# Learning a Binding Surface on Immunodominant Antigen B, One Swap at a Time

The target is immunodominant antigen B, a protein from Staphylococcus; the sequence used here may be one domain of it.

Target sequence: MKKLTKITLSSVVALGTLFGVGYSIDNLHGNEAYAAQHQNVKPYYNYNGYTSKGTPSFVLDPAFINALKYDNFKINGVKIPYTTGKKAVPNAIKNVQKYDQTFAITNSNGTVARFVSFDANGKLTTKQLMKAYGNKLKLATNSQDIKVYVYNPNKQHYGIAFYTNKGKVQNIMIGHFAV

The binder is a minibinder, a small single-chain protein of 77 residues.

Starting design: ELDFDFKKEAIGMTVDELKKVISKYGPYAFFLSPPDDDDENYQAVFLFKYGKKRYQLVVTVKDGKISNVLYSERKLN

Predicted structure:
Amino acid sequence: MKKLTKITLSSVVALGTLFGVGYSIDNLHGNEAYAAQHQNVKPYYNYNGYTSKGTPSFVLDPAFINALKYDNFKINGVKIPYTTGKKAVPNAIKNVQKYDQTFAITNSNGTVARFVSFDANGKLTTKQLMKAYGNKLKLATNSQDIKVYVYNPNKQHYGIAFYTNKGKVQNIMIGHFAV
Amino acid sequence: ELDFDFKKEAIGMTVDELKKVISKYGPYAFFLSPPDDDDENYQAVFLFKYGKKRYQLVVTVKDGKISNVLYSERKLN
Repeated sequence: MKKLTKITLSSVVALGTLFGVGYSIDNLHGNEAYAAQHQNVKPYYNYNGYTSKGTPSFVLDPAFINALKYDNFKINGVKIPYTTGKKAVPNAIKNVQKYDQTFAITNSNGTVARFVSFDANGKLTTKQLMKAYGNKLKLATNSQDIKVYVYNPNKQHYGIAFYTNKGKVQNIMIGHFAV
Repeated sequence: ELDFDFKKEAIGMTVDELKKVISKYGPYAFFLSPPDDDDENYQAVFLFKYGKKRYQLVVTVKDGKISNVLYSERKLN
């Protein structure tokens, strides 16, 4: 079987580090200079509930984009950890639906996934993606009428993919994937 | 409704054969997940819509043939 070349991911991992300033972590208690010595607050993001009944606009939120870079987010209680270096990405053992998202689960208690996918139902545009992700968003190849835009903050194989048709986002995938 | 039981009928097919089946329902996205350089042993994902549902198939390929399909369908909003 030949390798599939219809979907191509670009190597843009390094661009993700420039945009940590956009997250909304509250460190207002007057200790920023002091906190730099005594704490390291990593960007984080927790999303609960449905993603596609409204507009899944959280994917445009700088806080989410930054949390994706640091592997510090949950969607409905599920983590999607990236792996570094030499460790293999765990196999998915089941598909589990939570609300309107589908998780490819890697552990028996359902708290860790290799990826999640969910419908955006055309409610986001590629223009909105370009505004939020800038030049970090790369066009991968596509199948027929689908254009796929990808952001990989740390590795070309971990990030977020936006499946688009006619300038509108139809589906979103977060986690481990490759060309 | 689909007229193909992916969990049963895809076993033993190649990925290229399954692509032909899925293409009959419409456009689909295909990814390697996890990433892998092995042509014969890997996992991959199909995402597609048909009717009022979306489908996610996670296929395991062993020795060039599909050995397992994790199947999910969900009604579109």

Every structure and outcome below is computed; nobody has made these proteins or measured their binding.

## How the starting design sits

The binder lays four strands and their nearby loops against the target. In strand 1, the backbone of binder L32 hydrogen-bonds to the backbone of target A178, while F31 packs against target V148, M173 and F177. Next to them, S33 hydrogen-bonds to target R114 through both its backbone and its side chain, and its side chain also reaches the backbone of target H176.

Strands 2 and 3 mix greasy and polar contacts. Binder V45 and V58 both pack on target F115, and L47 rests on S117 and Y163. Around them, Q56 hydrogen-bonds to target N95 and S117, R54 to S117 and N171, and K49 forms a salt bridge with D119. In strand 4, L70 packs on target A92, I93 and K94, and R74 hydrogen-bonds to the backbone of D100.

This design is the first template. In each round, one or two swaps are made on the current template, and the result is compared with it.

## Strands 3 and 2: residues 54 and 47

Q: Binder R54, in strand 3, hydrogen-bonds to target S117 and N171. D16, in helix 2, has no steady contact with the target. What happens with D16→M and R54→L together?

A: The pair underperforms the template in silico, so the template stays. L54 keeps only a slight contact with target N171, and both of the arginine's hydrogen bonds are gone. Leucine has no polar side-chain group to replace them, which probably contributes to the loss. M16 still has no steady contact, but the two swaps were not tried apart, so the blame can't be assigned with certainty.

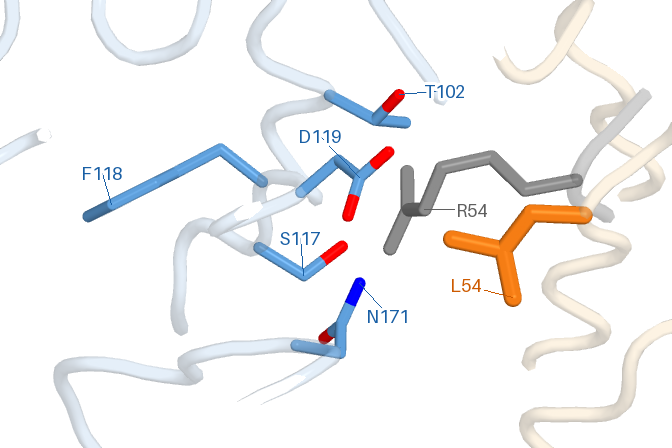
Close-up of R54→L near target S117, D119 and N171, with the old side chain in gray, the new one in orange and the target's residues in blue. Dashes in these pictures mark polar contacts in a single prediction; some don't hold up in repeat predictions, and the text doesn't count them.

Q: L47, in strand 2, packs on target S117 and Y163. What if it turns polar, with L47→Q?

A: The swap is predicted to leave binding about unchanged, and the template stays. Q47 trades the leucine's packing for hydrogen bonds to target S117 and N171. The binder also shifts its pose, and V58 loses its packing on F115. A plausible reading is that the new polar contacts roughly offset the lost greasy ones.

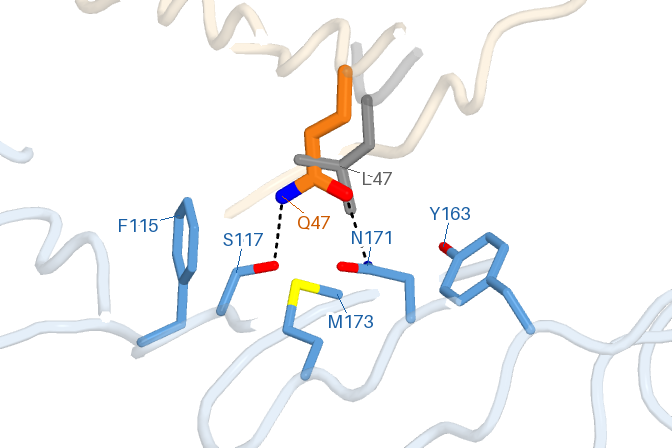
Close-up of L47→Q with target S117, Y163 and N171.

Q: The same leucine could instead become larger and aromatic. How does L47→F compare with the template?

A: It performs on a par with the template in silico, and again nothing is carried forward. F47 keeps the contact with target S117, gives up Y163, and packs on F115 and M173 instead. The larger ring finds greasy neighbors, but exchanging one set of contacts for another seems to bring no net gain.

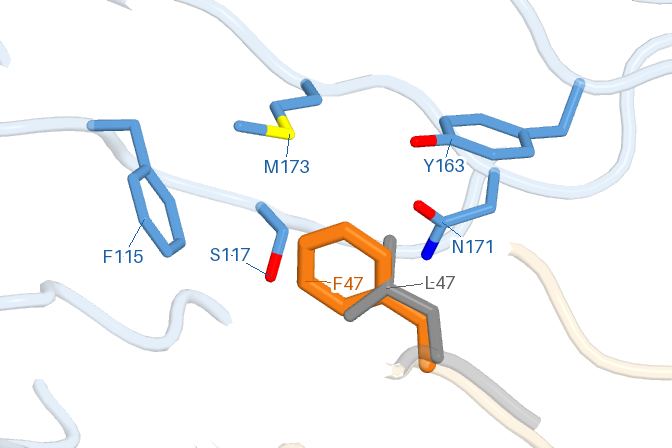
Close-up of L47→F with target F115, S117, Y163 and M173.

## Helix 2 and strand 1

Q: V15 sits in helix 2 and has no steady contact with the target. What does trimming it, V15→A, do?

A: Predicted binding stays about the same, and so does the template. A15 has no steady target contact either. With nothing gained or lost at the interface, an even result is unsurprising.

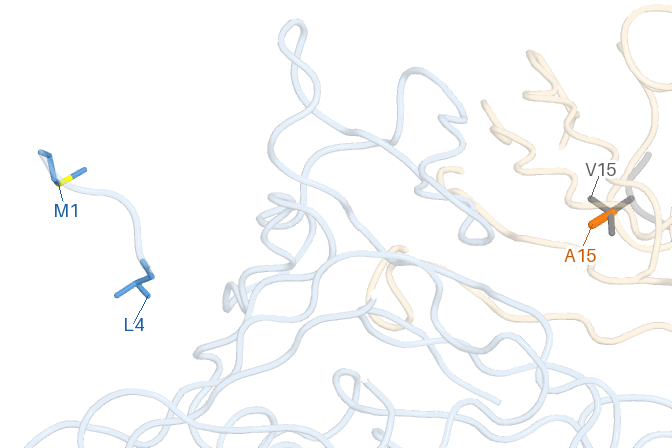
Close-up of V15→A with target M1 and L4.

Q: Now two swaps at the end of strand 1 and in the loop after it: S33→L and P35→Y. S33 hydrogen-bonds to target R114 and to the backbone of H176, and packs on F115; P35 packs on H157 and A178. How does the pair fare?

A: The pair is a better predicted binder and becomes the new template. L33 keeps the backbone hydrogen bond to target R114 but loses the serine side chain's polar contacts. In return it packs on R114, F115 and F177. Y35 leaves H157 and A178 and packs on A88 and V89. Leucine's larger nonpolar side chain likely suits the two phenylalanines, though the swaps came together and their shares remain unknown.

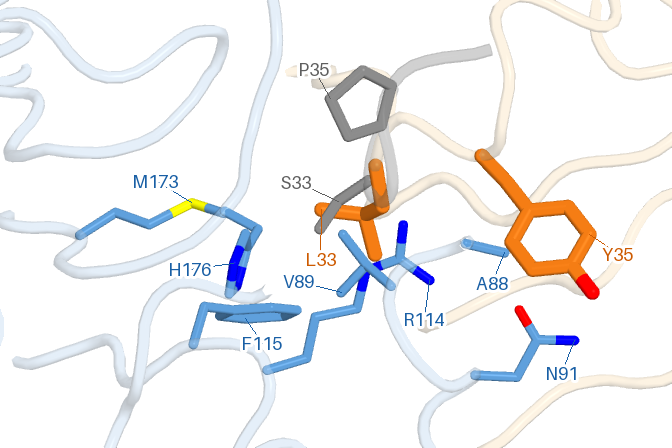
Close-up of S33→L and P35→Y with target A88, V89, R114, F115 and H176.

## The middle of strand 3

From here, the template carries L33 and Y35.

Q: Binder V58 packs on target F115. What if its side chain shrinks, with V58→A?

A: The swap is predicted to weaken binding by a large margin, and the template stays. The model no longer settles on a trustworthy placement for the complex, so there are no new contacts to interpret. Alanine offers less nonpolar surface than valine, and a poorer fit against F115 may be part of the reason.

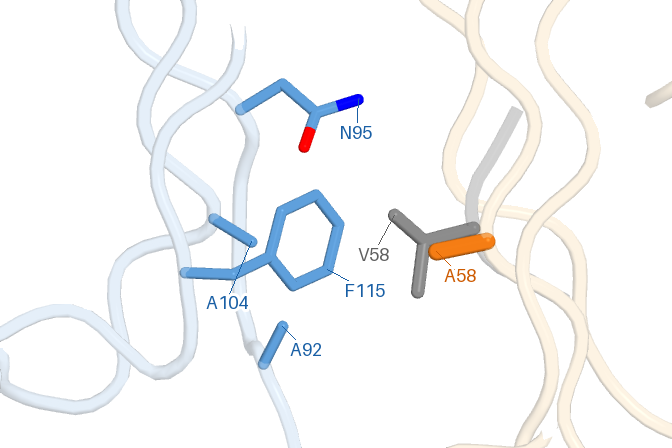
Close-up of V58→A with target A92, N95, A104 and F115.

Q: Q56 lies in the same strand, hydrogen-bonding to target N95 and S117 and packing on N95, T102 and F115. What do Q56→A and V58→N do together?

A: They are predicted to impair binding severely, and the template is kept. Once more the predicted complex is too uncertain to read contacts from. The pair removes a polar side chain at 56 and puts one at 58, where valine had faced F115; either change could hurt. Since shrinking V58 alone already costs a great deal, this round can't show how much Q56 matters.

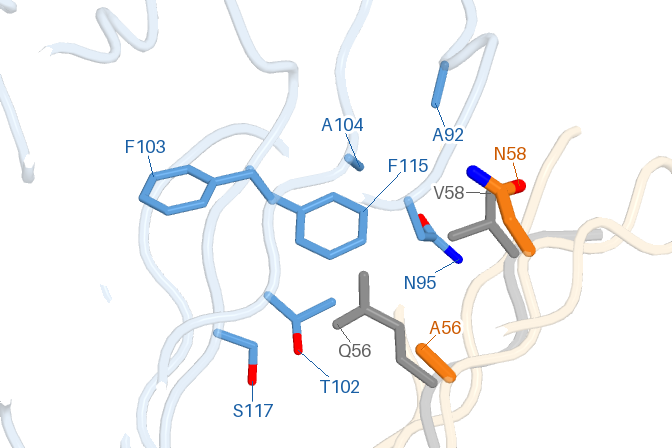
Close-up of Q56→A and V58→N with target N95, T102, F115 and S117.

## Helix 2 and strand 2

Q: K19, in helix 2, has no steady contact with the target. What follows from K19→N?

A: It is a poorer predicted binder, so the template stands. N19 has no steady target contact either, yet the whole pose shifts. The contacts don't explain the drop.

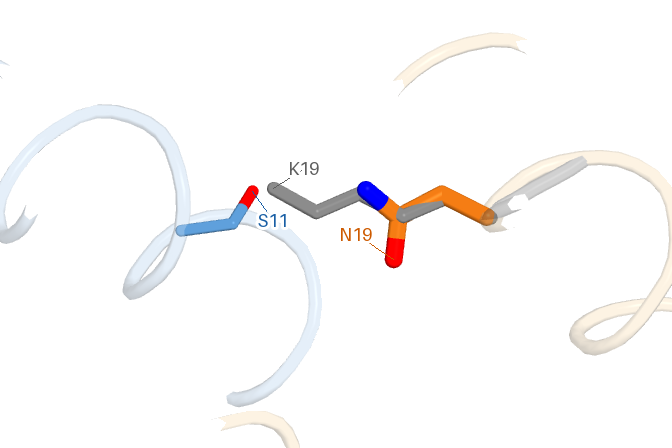
Close-up of K19→N, with the old binder laid onto the new pose, and target S11.

Q: Would a smaller polar residue at the same place, K19→S, fare differently?

A: No; it too underperforms the template in silico, and it is not kept. S19 makes no steady contact, and the pose moves again. Binder L32 gains packing on target L4, while F31 loses its packing on V148. Neither change clearly accounts for the result, but both replacements for this lysine are predicted to do worse.

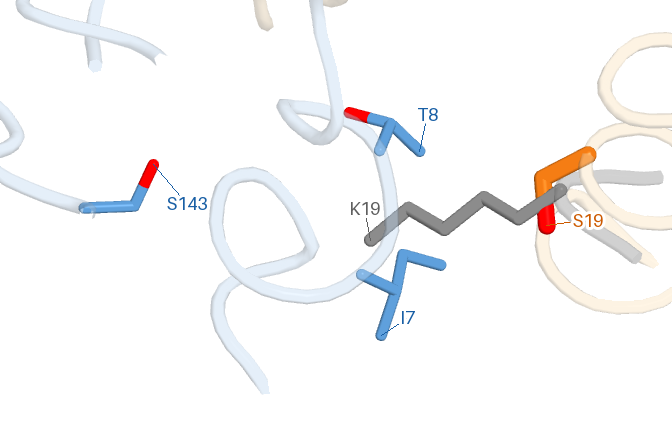
Close-up of K19→S with target I7, T8 and S143.

Q: Back in strand 2, L47 now packs on target S117. What does an aromatic ring with a hydroxyl group bring, in L47→Y?

A: It is predicted to weaken binding, and the template remains. Y47 gains a hydrogen bond to target D119 and packs on Y163 and N171, and binder K49 picks up a hydrogen bond to Q170. Meanwhile, Q56 loses its backbone hydrogen bond to N95 and its packing there. That loss may outweigh the new contacts, a reminder that one swap can disturb a neighboring strand.

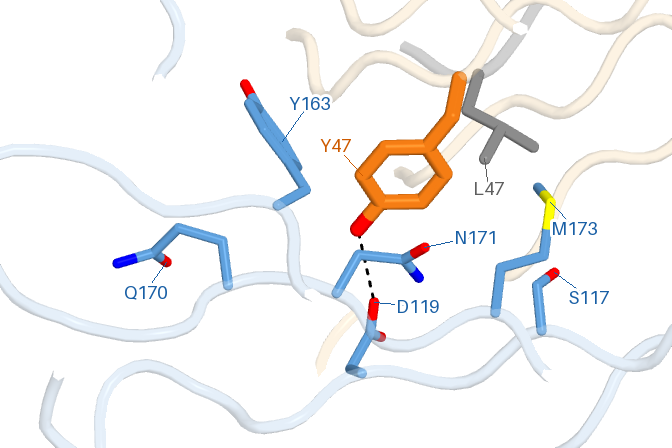
Close-up of L47→Y with target S117, D119, Y163 and N171.

Q: Q43 packs on target N91 and A92, and its side chain hydrogen-bonds to R114 and to the backbone of A92. V45 packs on F115 and M173. What happens with Q43→W and V45→D?

A: Together they are a far poorer predicted binder, and the template is unchanged. No reliable placement emerges, so the new contacts can't be read. An aspartate brings negative charge to a spot where valine had met two nonpolar residues, which is a likely problem. The tryptophan may also contribute, and the round doesn't separate them.

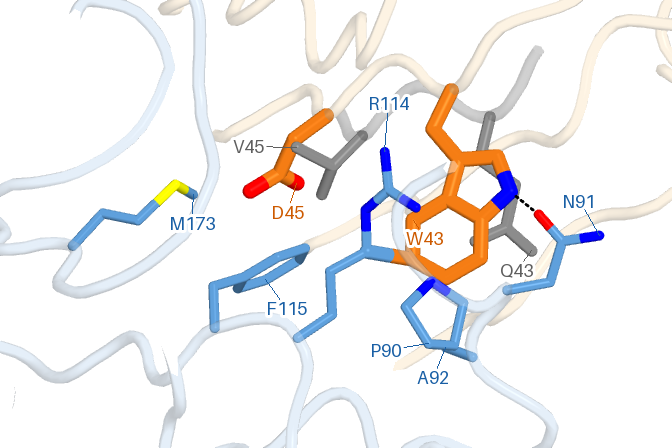
Close-up of Q43→W and V45→D with target N91, A92, R114, F115 and M173.

## Strand 1 and the loop after it

Q: Y35, in the loop, packs on target A88 and V89. What if it gives way to a charged, flexible residue, with Y35→K?

A: The swap outperforms the template in silico and is carried forward. K35 touches target V89, N91 and R114 only lightly, while binder R74 gains a hydrogen bond to the backbone of D100. The local contacts look thinner, not richer, and lysine shares its positive charge with nearby R114, so they don't explain the gain.

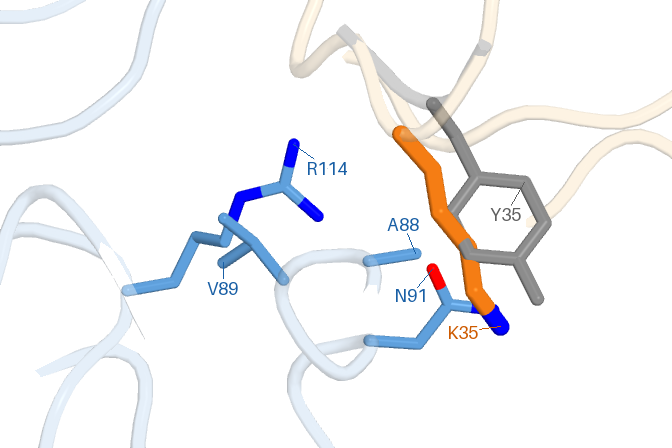
Close-up of Y35→K with target A88, V89, N91 and R114.

Q: With K35 in the template, two strand positions change at once: L33→H and L47→Q. L33 packs on target R114, F115 and F177, and L47 on S117 and M173. What is the result?

A: The pair is predicted to impair binding by a wide margin, so the template stays. H33 keeps a hydrogen bond and packing to target R114 but loses F115 and F177. Q47 gains a hydrogen bond to N171 in place of its packing. Elsewhere, F31 loses V148 and A161. Because L47→Q alone made little difference on the starting design, the more polar histidine is the likelier culprit, though the template has changed since then.

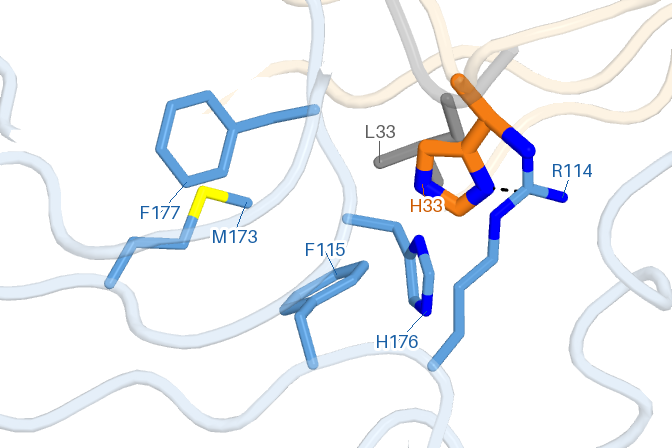
Close-up of L33→H with target R114, F115, H176 and F177.

## Strand 3, the tail and the start of strand 1

Q: V58 still packs on target F115. Could a much larger side chain fill the space better, with V58→W?

A: The model says no: it is a far poorer predicted binder, and the template is retained. The complex again lacks a dependable placement. Tryptophan is much bulkier than valine, so crowding is a reasonable guess.

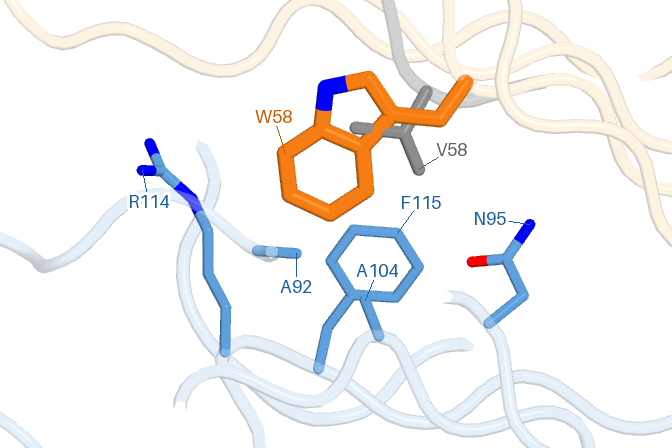
Close-up of V58→W with target N95, A104, R114 and F115.

Q: L76, near the binder's end, makes only slight contact with target D119. What does L76→H do?

A: It holds level with the template in silico, so the template is not replaced. H76 touches D119 just as lightly. Binder R74 gains a hydrogen bond to T102 but loses its packing on D100, and the small exchange fits an even result.

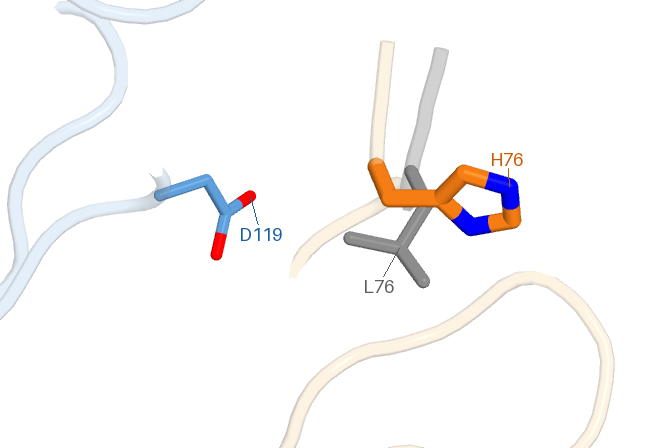
Close-up of L76→H with target D119.

Q: A29, in strand 1, packs on target Y163. What does a larger nonpolar side chain do there, with A29→I?

A: It is predicted to improve binding and becomes the template. I29 keeps Y163 and adds packing on target N171. F31 gains F115 but loses V148 and A161, V45 loses M173, and R54 gains a hydrogen bond to S117. The extra nonpolar surface at 29 probably helps, even though some packing is lost elsewhere.

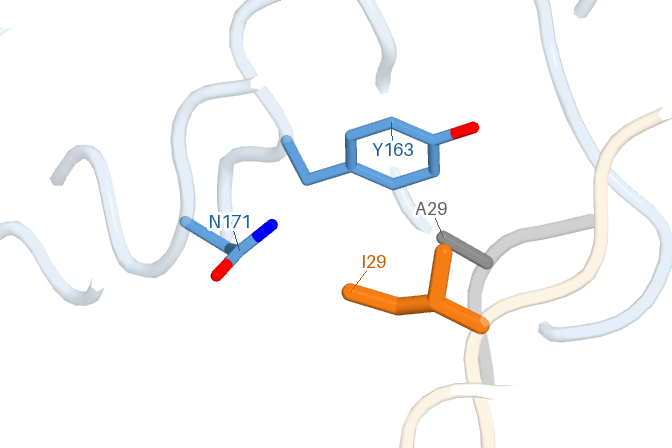
Close-up of A29→I with target Y163 and N171.

That last template is the overall best. It differs from the starting design by A29→I, S33→L and P35→K, and is predicted to bind far better.

Final design: ELDFDFKKEAIGMTVDELKKVISKYGPYIFFLLPKDDDDENYQAVFLFKYGKKRYQLVVTVKDGKISNVLYSERKLN

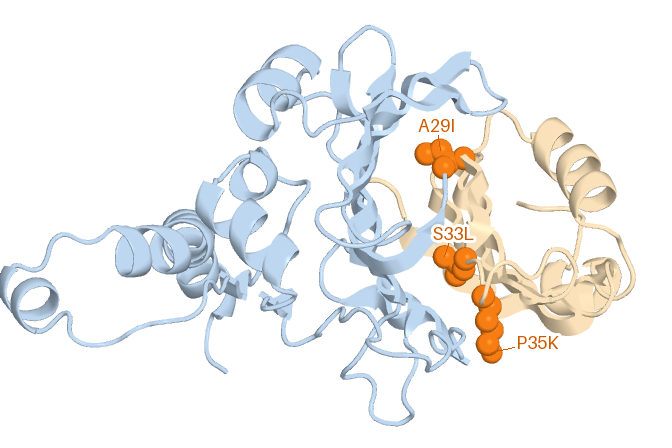
The whole final complex, with the target in pale blue, the binder in pale orange and the side chains that differ from the start as orange spheres.

## What this target wants from a binder

The predictions favor a nonpolar core around target F115. Binder position 58 wants a mid-sized nonpolar side chain: valine holds, while alanine and tryptophan each fare far worse, as does asparagine when paired with a change at 56. Position 45 also appears to want a nonpolar residue, though aspartate was tried there only alongside a swap at 43. At 33, leucine reaches F115 and F177; both its arrival and its replacement by histidine came with other swaps, so its value is likely but not isolated. At 29, isoleucine is favored over alanine, beside target Y163 and N171.

Around that core, polar partners matter. R54 meets target S117, N171 and, in the final model, D119; leucine there looks unfavorable, with some doubt because D16 changed too. Q56 bonds to N95 and S117 and seems worth keeping, although its own contribution was never isolated. The untouched L70 and R74 anchor strand 4, on target A92 to N95 and around Q97 and D100.

Some positions call for other habits of mind. Position 47 accepts leucine, glutamine or phenylalanine about equally on the starting design, while tyrosine is predicted to do worse on a later template. Position 35 favors lysine over tyrosine for reasons the contacts don't show. K19 is best left alone, even without a steady target contact, whereas V15→A and L76→H change little. The predictions advise against putting charge or poorly fitting bulk into the nonpolar core, and against assuming that a residue far from the target is free to change.